The binder covered a patch of beta strands and neighbouring loops on UPF0125 protein AVO41_09170, from Piscirickettsiaceae. On this surface, small alanines lay among aromatic rings and the long side chains of arginine and glutamate. The binder was a helical miniprotein of 86 residues. All structures and changes in binding described here came from computation, and none was measured in an experiment.

Target sequence: MDERTQKRIPIEVAYALPEEQYLLTEEVAPGTTVEEALKQSELLKRFPDLDISQVGIFSQPVKPDHVLSPQDRIEVYRPLKADPRERRRKKVAQERQQSTEKS

Starting binder: SIFSEEEKEEIIEILKELMKNKKFRELVRELKELEKKDKEKFKESFRKVMRFDTKNFLKFLAILSGKPQYYEELYDEFKEILFSVQ

Predicted starting complex, target first:
Amino acid sequence: MDERTQKRIPIEVAYALPEEQYLLTEEVAPGTTVEEALKQSELLKRFPDLDISQVGIFSQPVKPDHVLSPQDRIEVYRPLKADPRERRRKKVAQERQQSTEKS
Amino acid sequence: SIFSEEEKEEIIEILKELMKNKKFRELVRELKELEKKDKEKFKESFRKVMRFDTKNFLKFLAILSGKPQYYEELYDEFKEILFSVQ
């Protein structure tokens, strides 16, 4: 019986860009950190170069060594590829307004 | 504003559609009641609002994930938009 060996916990991994959205369900061992879960996730198998340094759970930033709880939804905040249009749009808007909005 | 006008319009469109659902309106009303009473319960209820519909959550996440360094400010601004959609 799987219950008697080690219970796996269900978690979700979300990664969303304006044009691409992913929500994956994963199961991990108890004590697994956000970083460990992401490294073995189907998300990183698809996008092995994805930067996972900026992550959150329930819209609150967490550190990569945060230990997961059941039903946690990991949110990966950085795009897999920097979209040239997104960076260009932001740069142009800043130059046009000459604003130094805190980022 | 942290959100562009285009982003604000997208958020408002989604929220107007969600407001047609009575359960969503009840969640928003509960959220408004918690705003000045309990910051942790407010955040928990806010997460329920964001998770009410998976497709819309992912659209919100796409907007938020372009601005991760501003999460506390994003909460406040998104909250103001949410409360303005009656």

At the start, the binder's fourth helix laid F57, L58, L61 and S65 against the target. From its third helix, R47 and R51 reached target F58, with R51 also forming a salt bridge to target E12, while Y71 of the fifth helix rested on target S59, P61 and Y77. Each candidate was made by editing the reference, meaning the best design up to that point.

## Candidate 1: S65W

With S65W, predicted affinity fell. The small serine in the binder's fourth helix had sat against target Y77, and with tryptophan there the binder could not be placed reliably. The large indole probably needed more room than this spot offered. The starting design remained the reference.

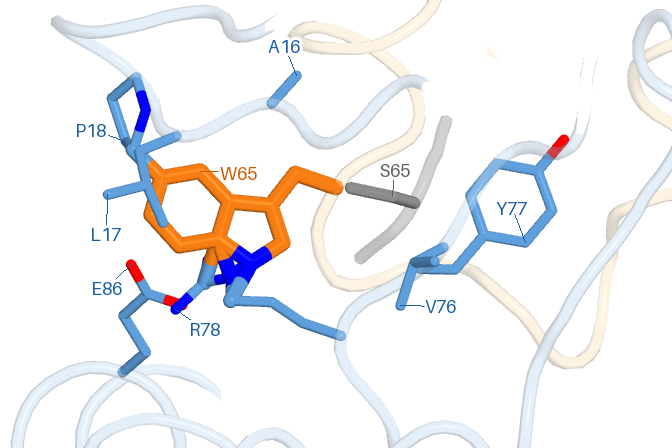
S65W near target A16, Y77 and R78, with the old side chain in gray, the new one in orange and target residues in blue. The close-ups each come from a single predicted structure, whose polar contacts are dashed; the text counts only contacts that most of the models share.

## Candidate 2: F57Y/Y70F

F57Y/Y70F left predicted affinity about the same and was not kept. Binder F57 had packed against target A14, R73 and E75. Tyrosine stayed against R73 and E75 and hydrogen-bonded to E75, but lost A14, perhaps an even trade. Binder position 70, in a loop, made no lasting target contact with either ring.

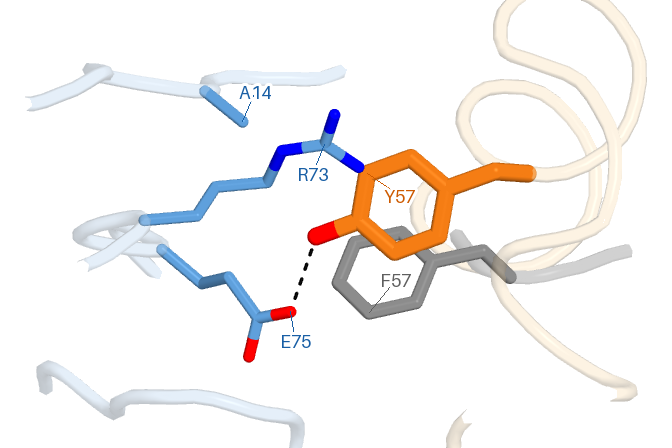
F57Y beside target A14, R73 and E75.

## Candidate 3: F57K

F57K was predicted to weaken binding and was discarded. Lysine might seem a natural partner for target E75, but the phenylalanine had also covered target A14 and R73, and no dependable complex emerged without it. A flexible cation was probably a poor substitute for a flat ring, especially beside an arginine.

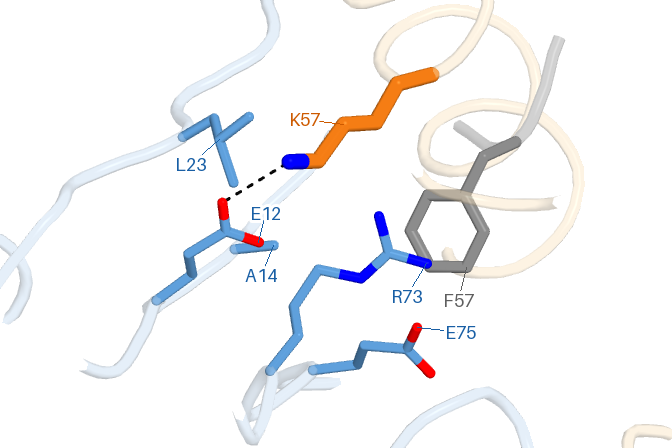
F57K among target E12, A14, L23, R73 and E75.

## Candidate 4: P68G/Y70Q

By the model, P68G/Y70Q was about as likely to bind as the reference, which stayed in place. Binder P68, at the end of the fourth helix, had no persistent target contact, and glycine only grazed target L80. Binder position 70 again stayed free, so little was gained or lost at the interface.

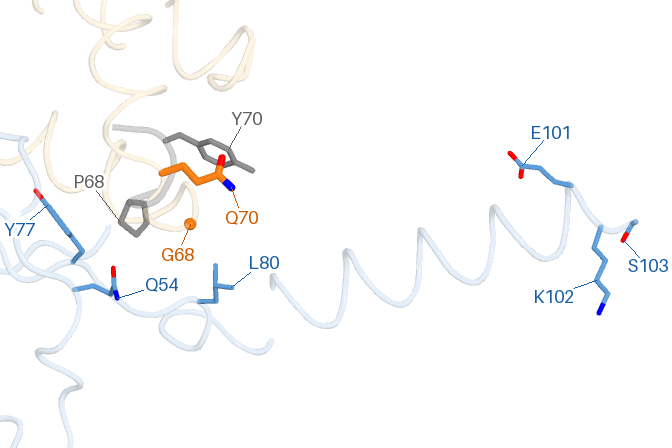
P68G and Y70Q, shown with target Q54, Y77 and L80.

## Candidate 5: Y71L/Y75G

Y71L/Y75G made no clear difference to predicted affinity. In the binder's fifth helix, L71 preserved the tyrosine's packing against target P61 and Y77 but gave up S59. Binder Y75 had only brushed target F58 and S59, a touch that glycine lost. Neither ring appeared essential here, and neither edit was carried forward.

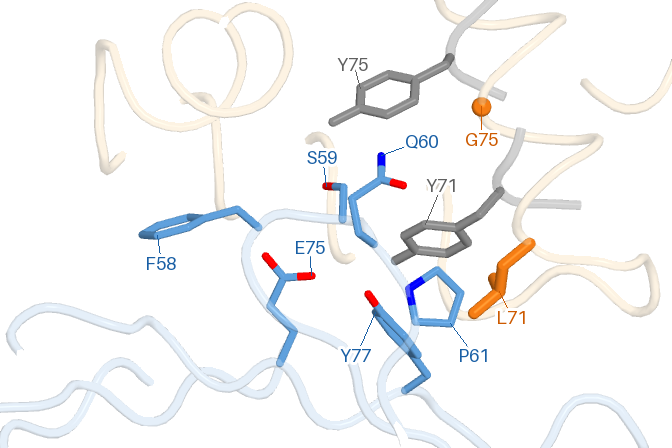
Y71L and Y75G with target F58, S59, P61 and Y77.

## Candidate 6: R47Y/L58F

The pair R47Y/L58F was predicted to destabilize the complex and was dropped. Binder R47 had leaned on target F58, and binder L58 on target Q21, but the edited protein found no convincing position. Either stiff aromatic ring may have fitted badly where a more pliable side chain had been; their effects could not be separated.

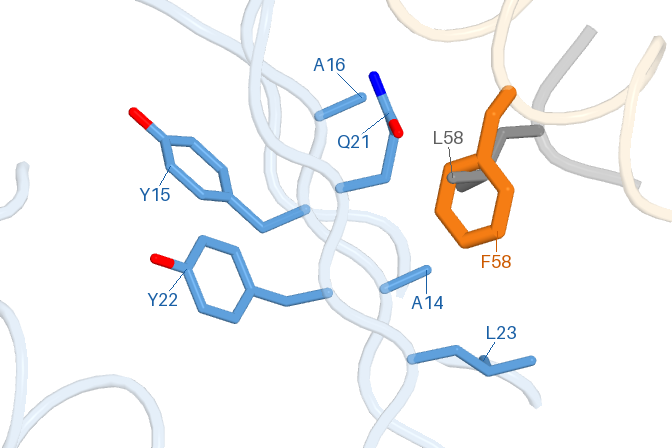
L58F near target A14, Q21, Y22 and L23.

## Candidate 7: I2V/P68M

Predicted affinity rose with I2V/P68M. Where binder P68 had made no steady contact, methionine reached target P61 and Y77, whose rings suit a flexible, nonpolar chain. Binder S65 also gained a hydrogen bond to the backbone of target R78, and binder Q69 met target L80, although binder Y71 let go of target Y77.

Binder position 2 stayed out of the interface, making P68M the likelier cause, though it was not tested alone. Both edits entered the new reference.

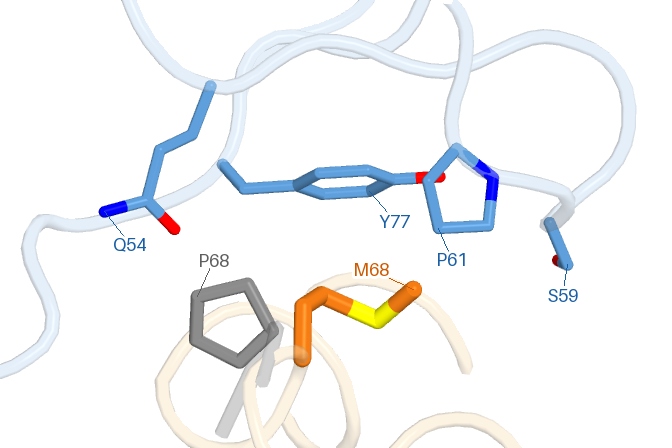
P68M with target Q54, S59, P61 and Y77.

## Candidate 8: R47F/L58Q

R47F/L58Q made the design less likely to bind, by the model, and was set aside. In the reference, binder L58 packed against target Q21 and L23, and binder R47 against target F58. The variant's placement was too uncertain to read contacts from. Polar glutamine may have served poorly beside target L23, though losing the arginine could also have mattered.

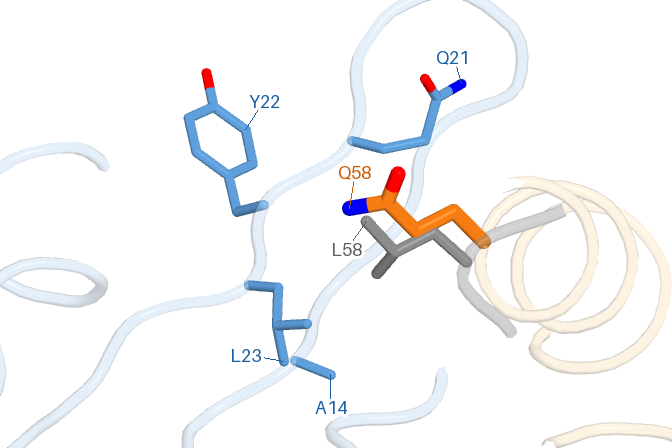
L58Q beside target A14, Q21, Y22 and L23.

## Candidate 9: R51W/M68Y

After R51W/M68Y, predicted affinity was essentially unchanged, and so was the reference. Binder W51 still packed against target F58 and removed a positive charge from near target R73. Binder Y68 held on to target Y77 but lost the methionine's contact with P61, and the binder shifted on the surface. A gain and a loss may have cancelled.

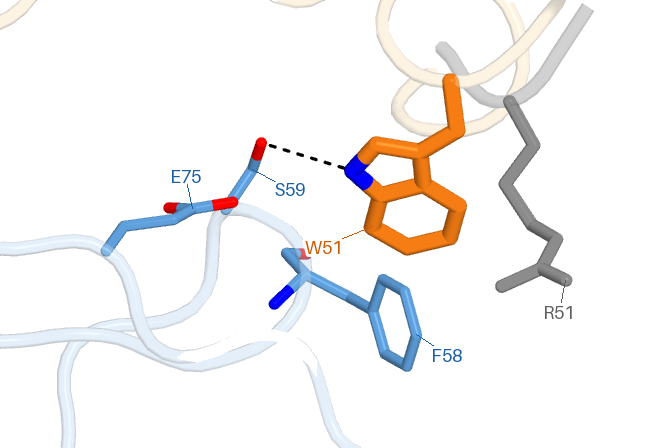
R51W near target F58, S59 and E75, with the old binder laid onto the new pose.

## Candidate 10: F57Q/S65L

Predicted affinity fell sharply with F57Q/S65L, which was rejected. Binder F57 had covered target A14, R73 and E75, while binder S65 had hydrogen-bonded to the backbone of target R78. No credible bound arrangement remained. Removing the ring and replacing the small hydroxyl side chain with a bulkier one plausibly disturbed both ends of this stretch of helix.

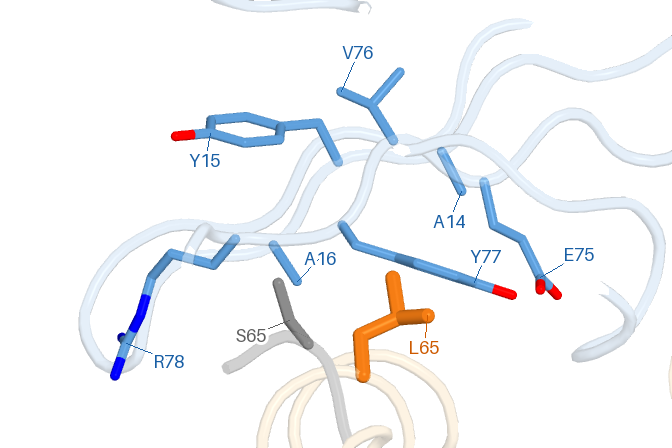
S65L among target A16, V76, Y77 and R78.

## Candidate 11: R51L/L58A

R51L/L58A was predicted to weaken binding greatly and went no further. Binder R51 had rested on target F58, and binder L58 on target Q21 and L23; the variant could not be positioned with confidence. Alanine was probably too short to fill the leucine's place, although a cost from R51L could not be excluded.

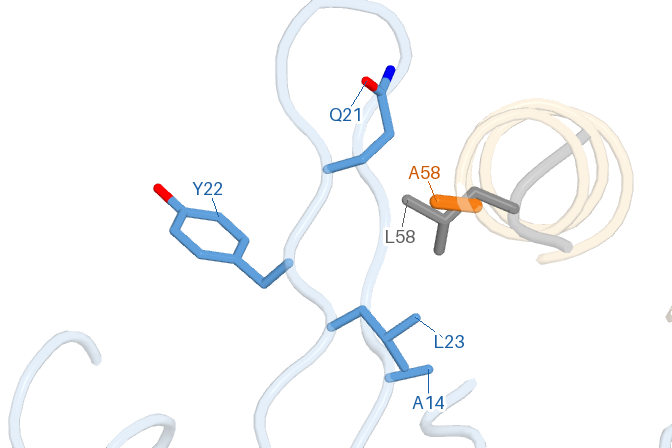
L58A facing target A14, Q21, Y22 and L23.

## Candidate 12: F57W/Q69F

The model rated F57W/Q69F less likely to bind, so the reference stood. Binder F69 packed against target L80, as glutamine had. Binder W57, however, only skimmed target S59, R73 and E75, losing phenylalanine's contact with A14, and binder L61 came away from target Y15. The larger ring seemed unable to settle into the same space.

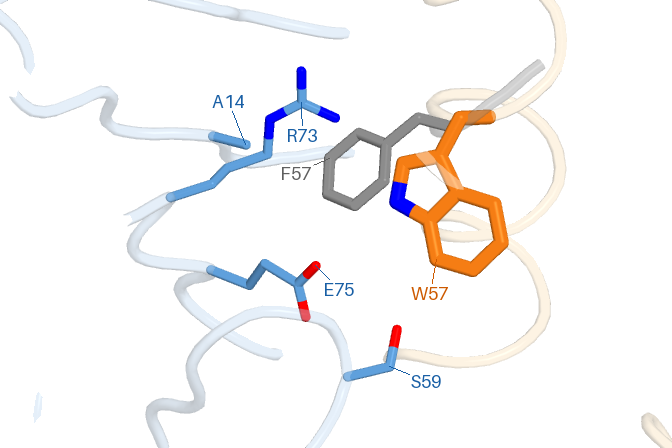
F57W with target A14, S59, R73 and E75.

## Candidate 13: L58T/Q69M

L58T/Q69M lowered predicted affinity and was not retained. Binder L58 had touched target Q21 and L23, and binder Q69 target L80, but there was no trustworthy structure to show what replaced those contacts. Threonine is shorter, more polar and less suited to a helix than leucine, which could explain the loss, though the edits were only assessed together.

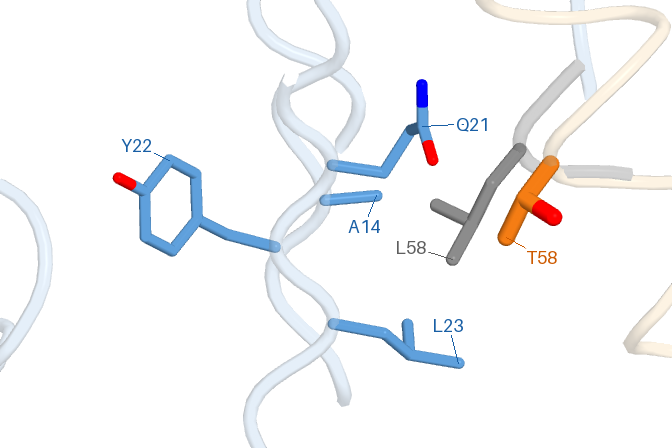
L58T next to target A14, Q21, Y22 and L23.

## Candidate 14: S65I

On its own, S65I was predicted to destabilize the complex severely, and it was discarded. Binder S65 had hydrogen-bonded to the backbone of target R78 through both its backbone and its side chain. Isoleucine left no well-defined binding mode. It lacks a hydroxyl, and its bulk probably kept the chains apart, consistent with the earlier tryptophan and leucine variants.

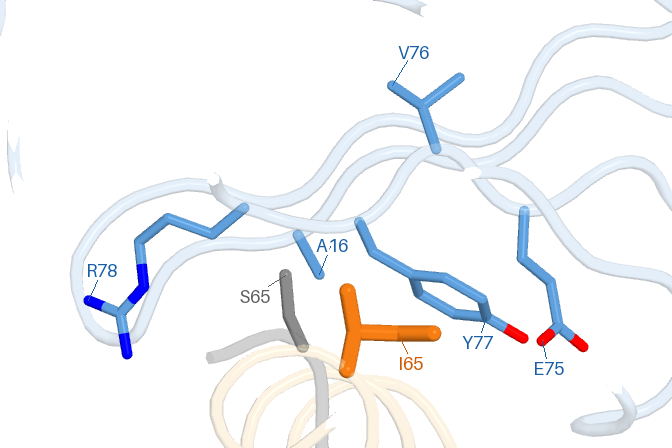
S65I near target A16, Y77 and R78, with the variant laid onto the earlier design's pose.

## Candidate 15: F3L/G66P

F3L/G66P was predicted to strengthen binding and became the reference. Late in the binder's fourth helix, G66 had made only glancing contact with target R78 and L80. Proline packed against L80, while binder Q69 withdrew from it. The proline ring may have supplied nonpolar surface and stiffened the backbone. Binder position 3 had no steady target contact before or after, but an indirect contribution remained possible.

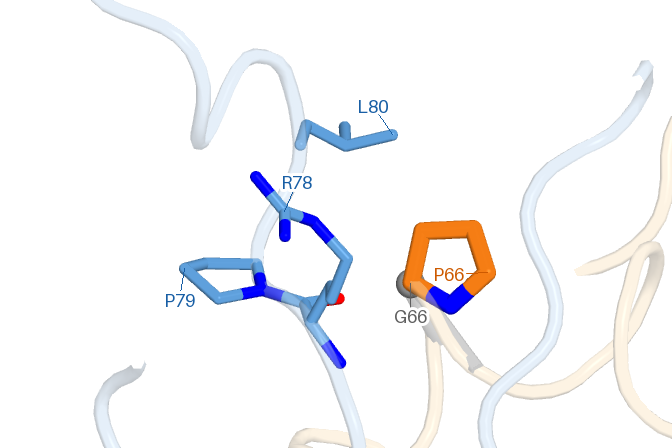
G66P beside target R78, P79 and L80.

## Candidate 16: M50S

With M50S, predicted affinity rose, and the edit was carried forward. In the binder's third helix, methionine had scarcely reached target S59 and R73. Serine hydrogen-bonded to R73 through both backbone and side chain, although binder L61 lost its packing against target E75. A small polar residue apparently suited this polar patch better than a long, greasy one.

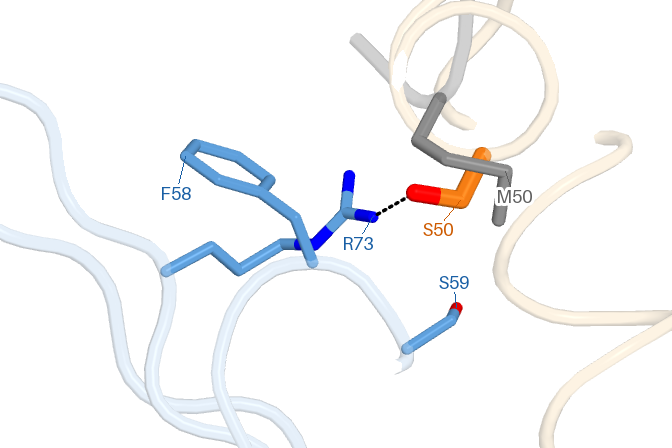
M50S near target F58, S59 and R73.

## Candidate 17: K67A

K67A was predicted to weaken binding, so the lysine stayed. Binder K67 had packed against target L80, despite lying near the like charge of target R89. Alanine lost that contact and the binder shifted. Binder L61 regained target E75, and binder R51 hydrogen-bonded to the backbone of target Q71 but also approached positively charged target R73. Lysine's long hydrocarbon stem was probably worth more than its charge cost.

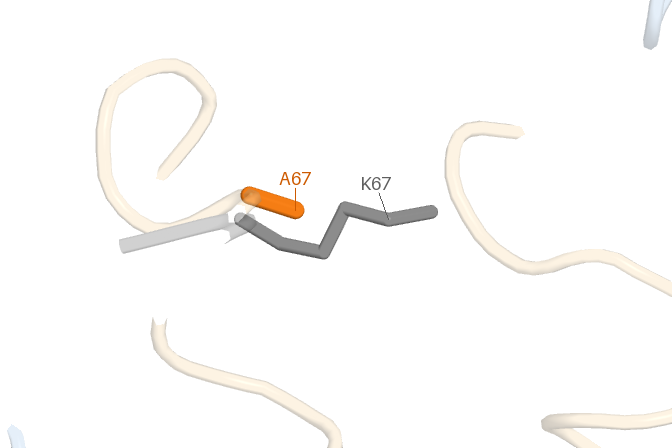
K67A, with the old binder laid onto the new pose and no target residue close enough to be drawn.

## Candidate 18: E40K/R51N

E40K/R51N made binding more likely, by the model, and both edits were kept. In the binder's third helix, N51 packed against target F58 as arginine had, and position 40 had no steady target contact with either charge. Binder Y71 gained a hydrogen bond to target Q60, while binder R47 stopped packing against target F58. A neutral residue may have been easier to accommodate in the vicinity of target R73, but the contacts did not establish which edit helped.

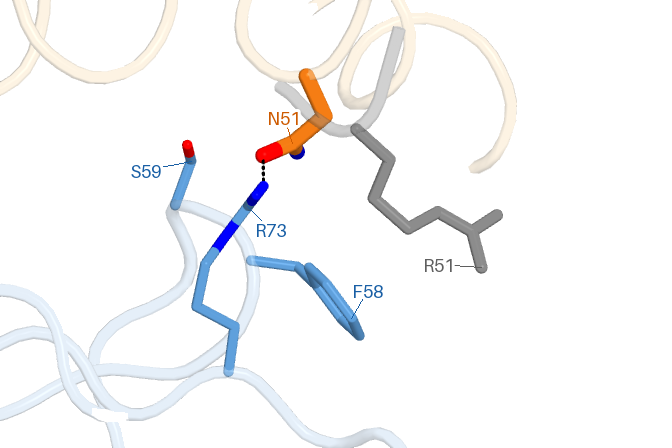
R51N with target F58, S59 and R73.

## The resulting design

Candidate 18 was the best overall, with predicted affinity far above that of the start. It carried I2V/F3L/E40K/M50S/R51N/G66P/P68M.

Final binder: SVLSEEEKEEIIEILKELMKNKKFRELVRELKELEKKDKKKFKESFRKVSNFDTKNFLKFLAILSPKMQYYEELYDEFKEILFSVQ

Its interface was predicted with confidence. Binder S50 now hydrogen-bonded to target S59 rather than R73, binder R47 hydrogen-bonded to the backbone of target I57 and F58, and binder E10 formed a salt bridge with target R85.

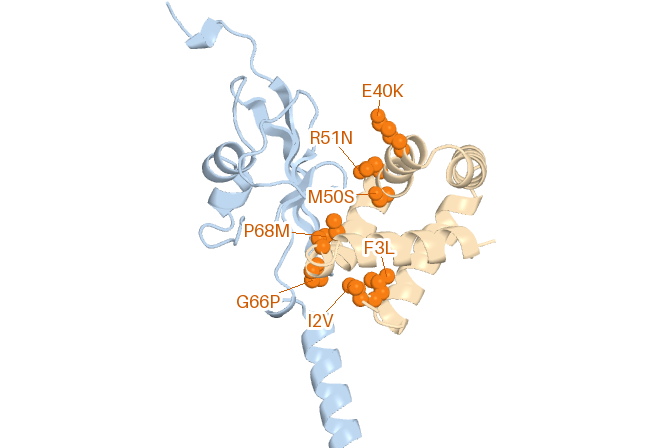
The whole final complex, with the target in pale blue, the binder in pale orange and side chains that differ from the start as orange spheres.

## What this target wanted

The predictions favored a closely fitted nonpolar face on the binder's fourth helix: F57 over target A14, R73 and E75, L58 against target Q21 and L23, and the never-edited L61 across target A14, Y15, A16, E75 and Y77. Next to these, they favored a small serine at binder position 65, bonded to the backbone of target R78.

Around that core, the preferred designs offered hydrocarbon surface, with binder P66 and K67 on target L80 and binder M68 on target P61 and Y77. Near target F58 and S59, they placed small, neutral polar residues at binder positions 50 and 51 and retained R47.

The clearest things to avoid, by the model, were bulk at binder position 65, lysine at 57 and trimming K67 to alanine. Candidates with glutamine or tryptophan at 57, or any replacement of L58 or R47, also lost predicted affinity, though always alongside a second edit. At 57, only the similarly sized tyrosine appeared to be a tolerable substitute for phenylalanine.